Client: The target is a BadM/Rrf2 family transcriptional regulator from Alphaproteobacteria.

Target sequence: MRLTSFTDYGLRMLMRLASAPCHAFTTAELATEFALSRNHLAKIAQRLAQAGIIETRRGGKGGACLALPPEQIRLGHVVRILEEGSALVECLGPSGTCTIDGSCRLKTRLKAAQRAFLDELDRATLADIALPPCPVDPA

Starting minibinder: SAKAKAIKRMNKLDDMIDALFKDPSVSKKAKKLLKAGMDDVIDEFPRYLDEHGDGPLSASSIELFAKMMEDFLKEAEKIIKENN

The two are predicted to dock like this:
Amino acid sequence: MRLTSFTDYGLRMLMRLASAPCHAFTTAELATEFALSRNHLAKIAQRLAQAGIIETRRGGKGGACLALPPEQIRLGHVVRILEEGSALVECLGPSGTCTIDGSCRLKTRLKAAQRAFLDELDRATLADIALPPCPVDPA
Amino acid sequence: SAKAKAIKRMNKLDDMIDALFKDPSVSKKAKKLLKAGMDDVIDEFPRYLDEHGDGPLSASSIELFAKMMEDFLKEAEKIIKENN
């Protein structure tokens, strides 16, 4: 099973937000850190905000921060949100190779493996994978 | 480096796309279609990366996304003309 780049980038964004939960990070700051398009990050942020994982603000001081404590955000839940509409179950062309009886049994086993993968991720929280804080100058 | 050049190209294209979204001469209908088109670019990128890229955050993956944004900008001219 393979996570999409959209999910990879979303997890990286959340790991940075978890490093400083009270700090609002701008899309520009995150885009620079991860070498990603600002438009790409904005869509990721929209998906996460719609799911209640982050809060976003508009304007010159806009940014994103976690809407929940990092220890309350399960990784499997995040992956389900970010992979929503994903063709992990891409199946199956009825024509060709997938019409054999074995294809139904394979699909069943792949679905079970996907569930086990997500269940294992749900044993961890965003707090478990948070990035270390950025170094700051002494005051 | 190749990665730094790719990032610079990507950021320039982002600036151009952002300028379209802010342009008051572009109608509200056209802007809605442009945003939907950019969403399609982002939704298609994982498949393109699987076919062409060396993995996420590589110079080639950044150039691939930049190329997709460049192609989108060419289509954006048509969208604006048809919906302004």

Consultant: All the structures and outcomes here come from computed models of the complex, not from measurements.

Client: True or false: relative to the starting design, F65M would favor binding.

Consultant: False; it is predicted to disfavor binding strongly. Phe65, in the binder's third helix, rests against the target's Ser37 and His40. With methionine, no reliable docking emerges, so this design may depend on the ring's rigid bulk.

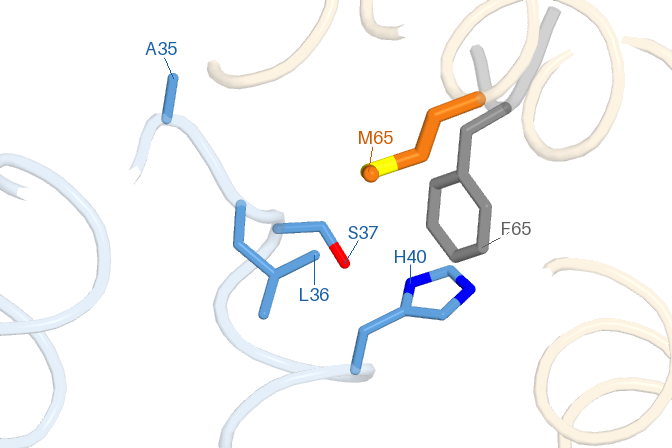
F65M near target Ala35, Leu36, Ser37 and His40, with the old side chain gray, the new one orange and target residues blue. In every panel, a dashed line is a polar contact in that particular model; only those that persist from model to model count as bonds in the text.

Client: Rate D18L: helps, hurts, or neutral?

Consultant: Neutral, by prediction. In the first helix, Asp18 forms a salt bridge with target Arg38 and a hydrogen bond with Asn39. Leucine merely leans on both, but binder Asn11 and Asp14 make new polar contacts with Arg38, perhaps compensating. The starting design remains the incumbent.

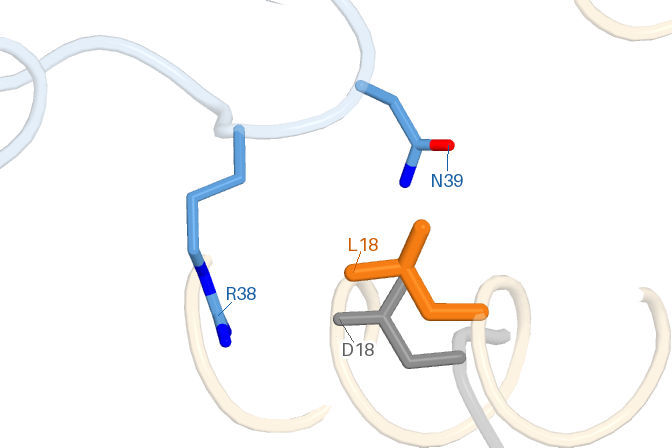
D18L with target Arg38 and Asn39.

Client: What's the binding verdict on F65N?

Consultant: Unfavorable: weaker predicted binding. Asparagine trades the ring's packing against target Ser37 and His40 for a hydrogen bond to the Ser37 backbone. Binder Asp18 and Met38 also lose their links to target Asn39. A small polar group seems a poor substitute for nonpolar bulk.

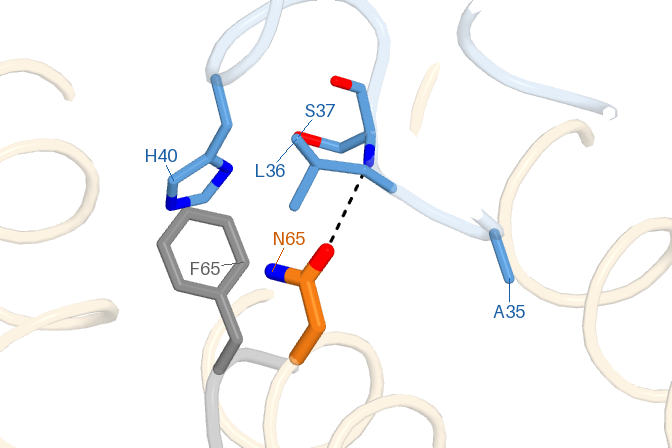
F65N with target Ala35, Leu36, Ser37 and His40.

Client: Does the I17Q mutant bind less well than the incumbent?

Consultant: Yes, far less well in the models. Ile17, in the first helix, only grazes target Asn39, yet the mutant has no convincing binding mode. So slight a contact cannot explain that; isoleucine may instead support the binder's own fold.

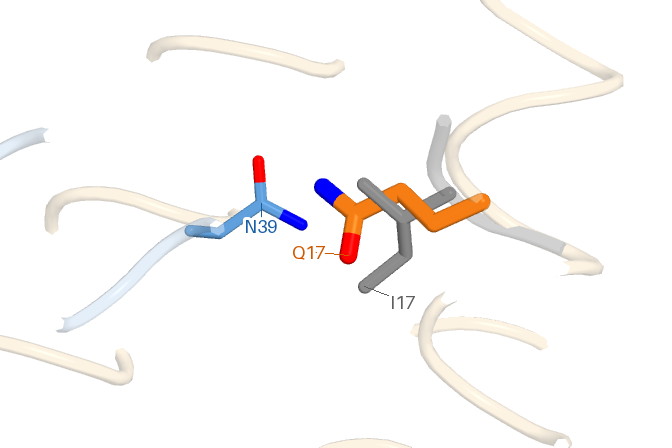
I17Q with target Asn39.

Client: Is binding impaired by P46F?

Consultant: Not at all; it's predicted to be enhanced. Pro46, in the second helix, touches target Thr4, whereas phenylalanine reaches Ser5, Phe6, His40 and Ile44. The ring probably fills a partly hydrophobic patch, and removing proline may also steady the helix. Nearby, binder Leu49 picks up target Ser5. This mutant becomes the incumbent.

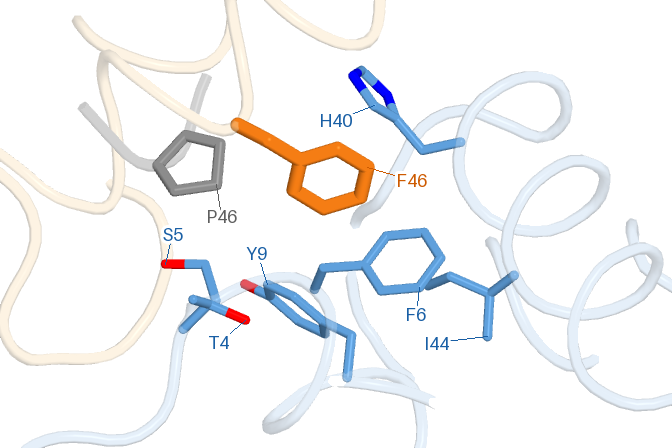
P46F with target Thr4, Ser5, Phe6, His40 and Ile44.

Client: True or false: D54E would improve on the incumbent's binding.

Consultant: False; predicted binding is essentially unaffected. Asp54, in a binder loop, pairs with target Arg2, while glutamate finds no lasting partner. That salt bridge appears dispensable, as exposed ones often are. The mutation is not kept.

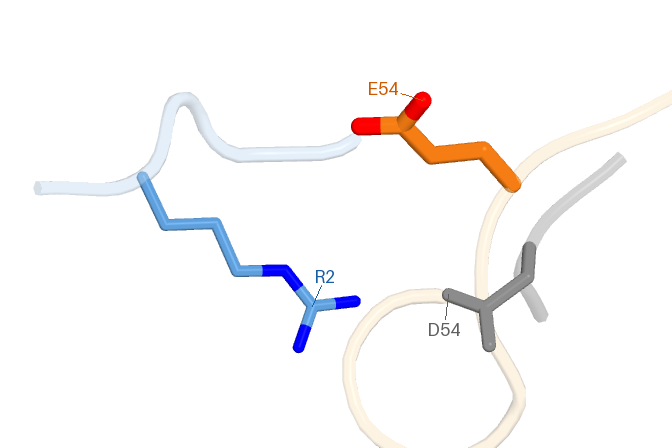
D54E with target Arg2.

Client: Does D39S help, hurt, or make no difference?

Consultant: It helps, the models say. In the second helix, Asp39's salt bridge to target Lys43 becomes a hydrogen bond from serine. Binder Asp43 already pairs with that lysine, so a second carboxylate may be unnecessary, and a hydroxyl is cheaper to strip of water. D39S joins P46F in the incumbent.

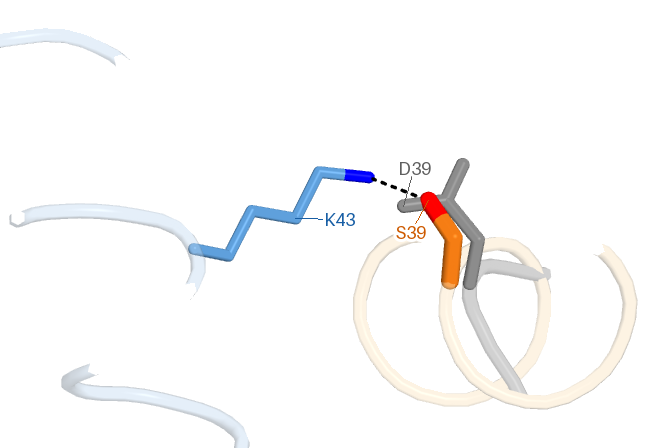
D39S with target Lys43.

Client: What's the verdict on F45Y?

Consultant: Indifferent: no real change in predicted binding. Either ring at this second-helix position lies against target His40, and the added hydroxyl finds no target partner. Binder Leu57 gains contact with target Tyr9 and Leu36, to no clear benefit. Phe45 stays.

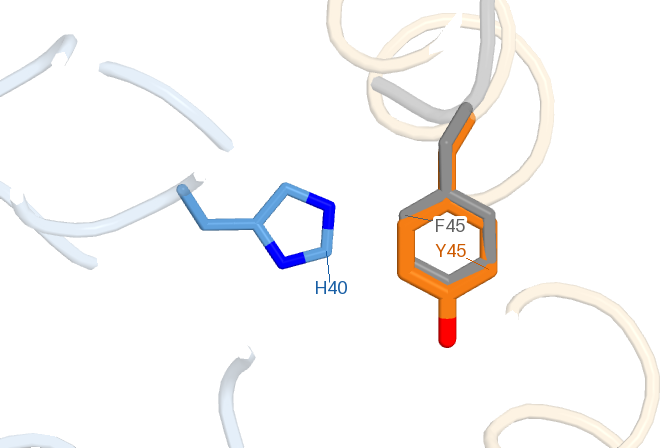
F45Y with target His40.

Client: Does the D50E mutant bind less well than the incumbent?

Consultant: Yes, much less well, by prediction. Asp50, in the second helix, sits against target Thr4 and hydrogen-bonds to both the side chain and backbone of Ser5. Glutamate keeps all this and adds a salt bridge to Arg2, but binder Phe46 loses target Ile44. The longer side chain might nudge that ring out of place, though the contacts hardly account for so large a drop.

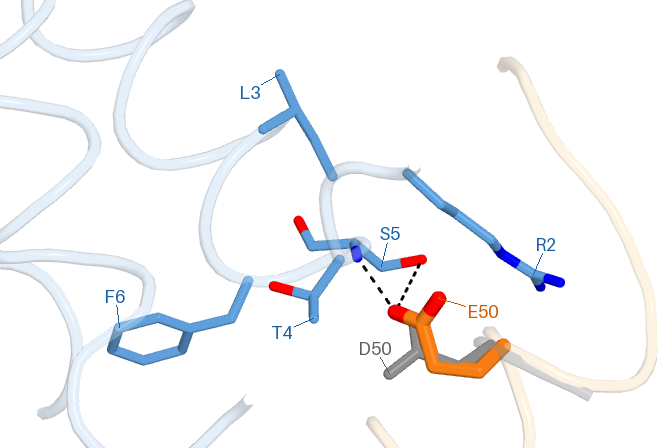
D50E with target Arg2, Thr4 and Ser5.

Client: Is binding impaired by I42Y?

Consultant: Yes, severely impaired in the models. Ile42, in the second helix, nestles against target Asn39, His40 and Lys43. Tyrosine yields no trustworthy complex, suggesting that the space is too tight for an aromatic ring.

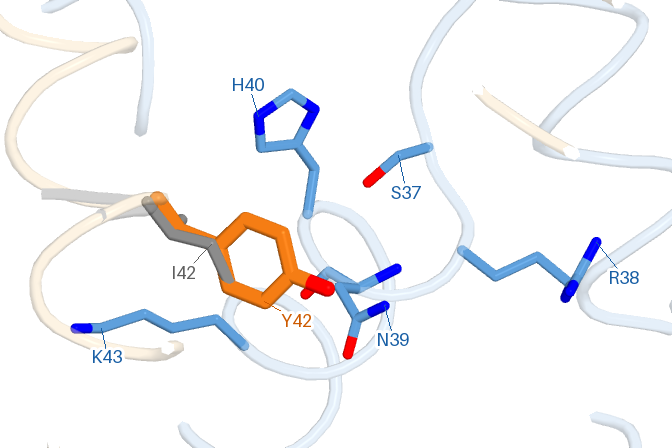
I42Y, laid onto the earlier design's pose, with target Asn39, His40 and Lys43.

Client: True or false: relative to the incumbent, I17P would favor binding.

Consultant: False; it is expected to disfavor binding sharply. Ile17's faint touch on target Asn39 disappears, and neighboring binder Asp18 loses its salt bridge to target Arg38, although Asp14 gains one. Proline tends to distort helices, and together with the glutamine result this suggests that the first helix needs its hydrophobic support here.

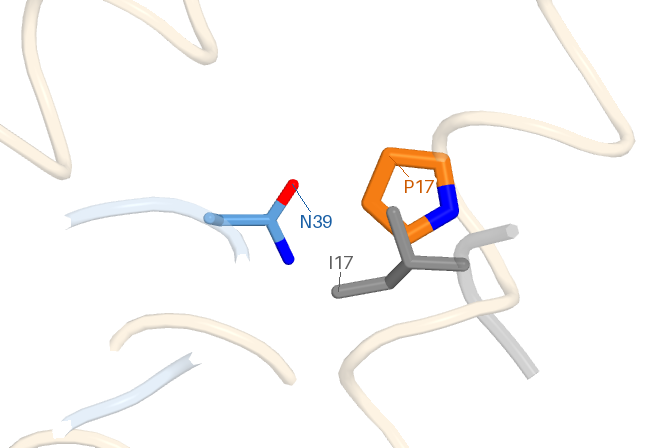
I17P with target Asn39.

Client: How would you rate M10Y?

Consultant: It hurts predicted binding badly. Met10, in the first helix, lies along Leu36 and Ser37 in a target loop. With tyrosine, the models settle on no dependable arrangement. Plausibly, a flexible chain can follow that loop where a broad ring cannot.

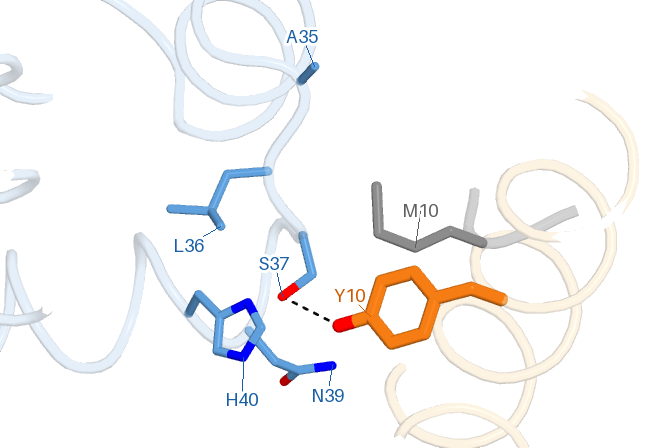
M10Y with target Ala35, Leu36 and Ser37.

Client: What's the binding verdict on D15E?

Consultant: Unfavorable: much weaker predicted binding. Asp15, also in the first helix, forms a salt bridge with target Arg38, which glutamate hardly reaches. Binder Asp14 stops packing against that arginine, and Phe46 slips off target Ile44. The charge is unchanged, so its placement probably matters.

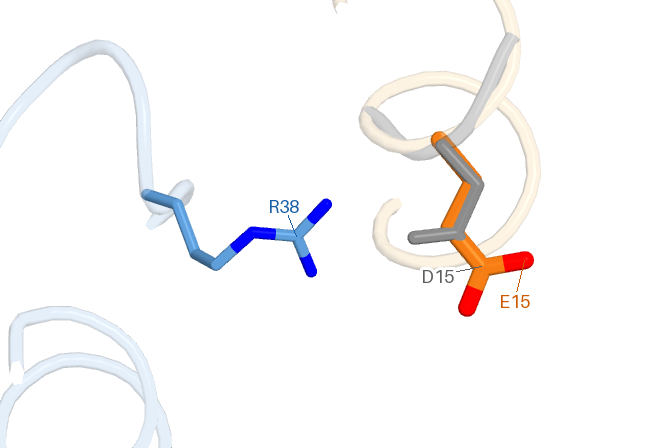
D15E with target Arg38.

Client: Does the I42W mutant bind less well than the incumbent?

Consultant: Yes, far less well, as computed. Isoleucine's fit against target Asn39, His40 and Lys43 gives way to no credible docking at all. Tryptophan is bulkier still than tyrosine, which supports the idea of a cramped site.

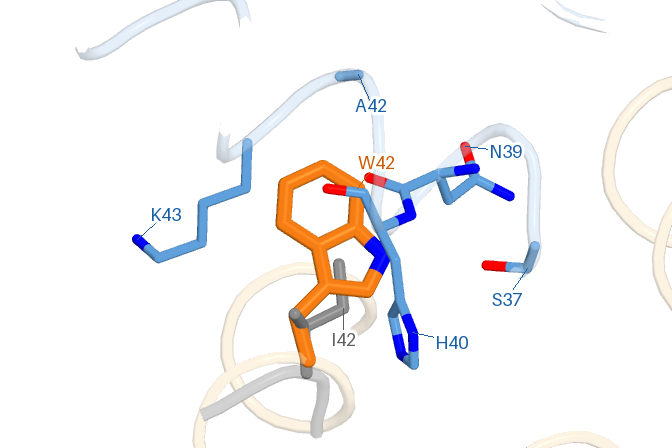
I42W with target Asn39, His40 and Lys43.

Client: Is binding impaired by F21L?

Consultant: No, it's predicted to be preserved. Phe21, in the first helix, just brushes target Asn39, and leucine makes no consistent contact. Binder Phe46 loses target Ile44 here too, so that loss alone is unlikely to explain the drops with D50E and D15E. The incumbent stands.

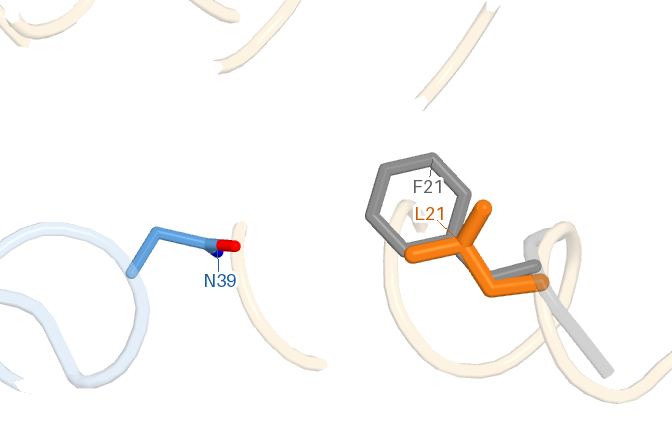
F21L with target Asn39.

Client: True or false: F46Y would favor binding over the incumbent.

Consultant: False; the models say it would disfavor binding. Tyrosine keeps phenylalanine's contacts with target Ser5 and Phe6 but gives up His40 and Ile44. Its hydroxyl may be too long or too polar for the ring to seat fully.

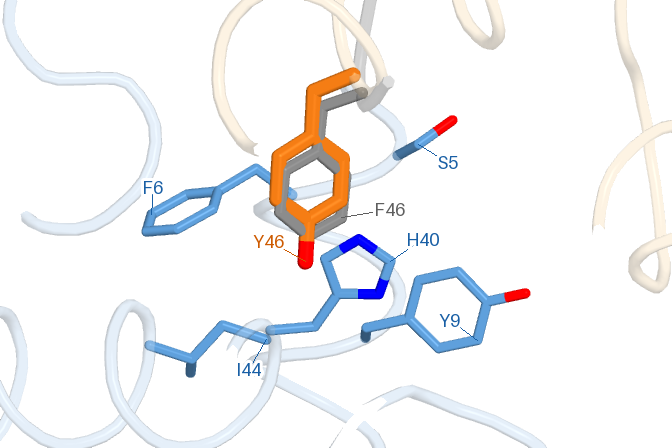
F46Y with target Ser5, Phe6, His40 and Ile44.

Client: Rate F65M on the present incumbent: helps, hurts, or neutral?

Consultant: It helps, by prediction. Where phenylalanine touches target Ser37 and His40, methionine touches Leu36 and His40, and binder Met69 takes over Ser37. Binder Met10 also gains target Ala35, and Asp18 recovers its hydrogen bond to Asn39.

The same mutation is strongly unfavorable in the starting design, so the background matters. Perhaps, with Phe46 and Ser39 securing the second helix, a flexible side chain can improve the fit without unsettling the complex. F65M is carried forward.

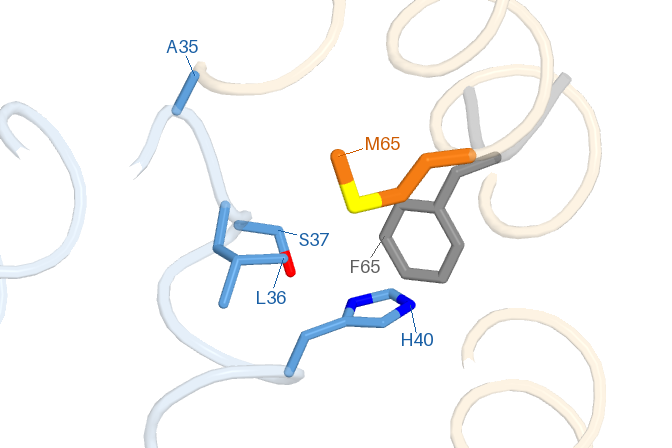
F65M with target Ala35, Leu36, Ser37 and His40.

Client: With Met65 in place, what's the verdict on F46Y?

Consultant: Unfavorable: far weaker predicted binding. Phe46 now contacts target Tyr9 as well as Ser5, Phe6, His40 and Ile44, and tyrosine leaves no reliable complex. In both backgrounds, the site appears to have little tolerance for the hydroxyl.

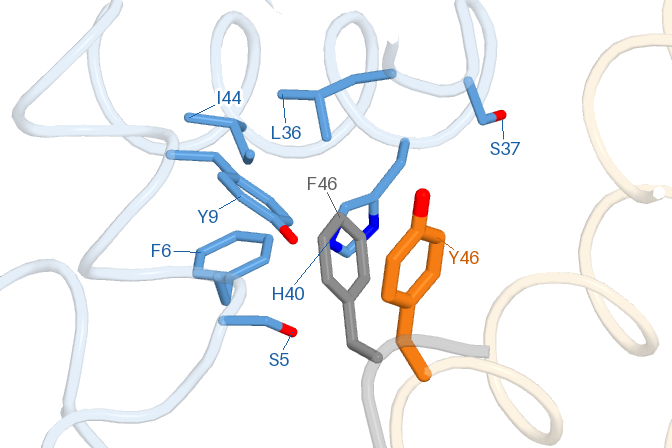
F46Y with target Ser5, Phe6, Tyr9, His40 and Ile44.

Client: Does the M65N mutant bind less well than the incumbent?

Consultant: Yes, it is expected to bind much less well. Asparagine still touches target His40 and adds a hydrogen bond to it, but abandons Leu36, while binder Met69 loses His40. As with F65N, a new hydrogen bond apparently cannot repay the lost nonpolar packing. Met65 stays.

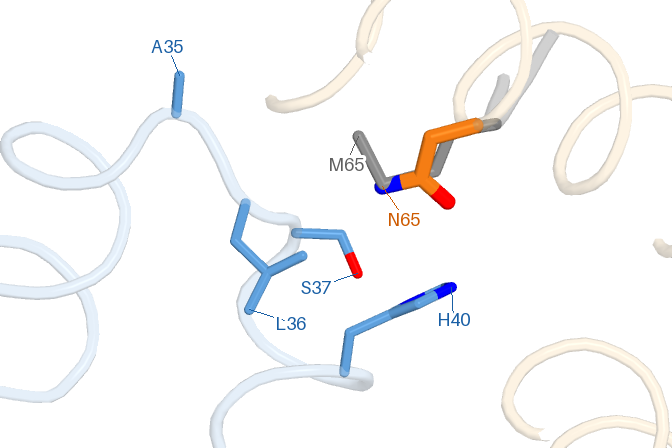
M65N with target Leu36 and His40.

Client: Which design comes out best overall?

Consultant: The one carrying D39S+P46F+F65M. Its interface is modelled with confidence, and its predicted binding is far better than the starting design's.

Final sequence: SAKAKAIKRMNKLDDMIDALFKDPSVSKKAKKLLKAGMSDVIDEFFRYLDEHGDGPLSASSIELMAKMMEDFLKEAEKIIKENN

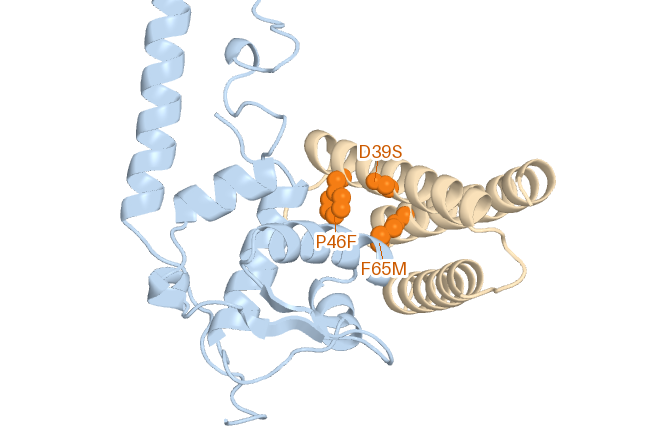
The whole final complex, with the target pale blue, the binder pale orange and side chains that differ from the start as orange spheres.

Client: So what does this target want from a binder?

Consultant: The predictions favor nonpolar packing around the target's His40. Binder position 46 does best with phenylalanine, spanning target Ser5, Phe6, Tyr9, His40 and Ile44. Position 42 suits a compact isoleucine against His40 and Lys43, while position 45 accepts phenylalanine or tyrosine. Methionine at 10 follows the target's Ala35 to Ser37 loop, and methionine at 65 covers Leu36 and His40, though it is favored only in the background carrying Phe46 and Ser39.

Around that center, the models favor short polar side chains: binder Asp15 for target Arg38, Asp50 for Ser5, and Ser39 for Lys43. Binder Asp14 and Asp43 also engage Arg38 and Lys43 respectively, but neither is tested by mutation. Positions 18, 21 and 54 tolerate the substitutions tried.

The predictions argue against large rings at binder position 42, tyrosine at 10 or 46, asparagine at 65, and lengthening aspartate to glutamate at 15 or 50. They also favor keeping Ile17 over glutamine or proline, even though it scarcely meets the target.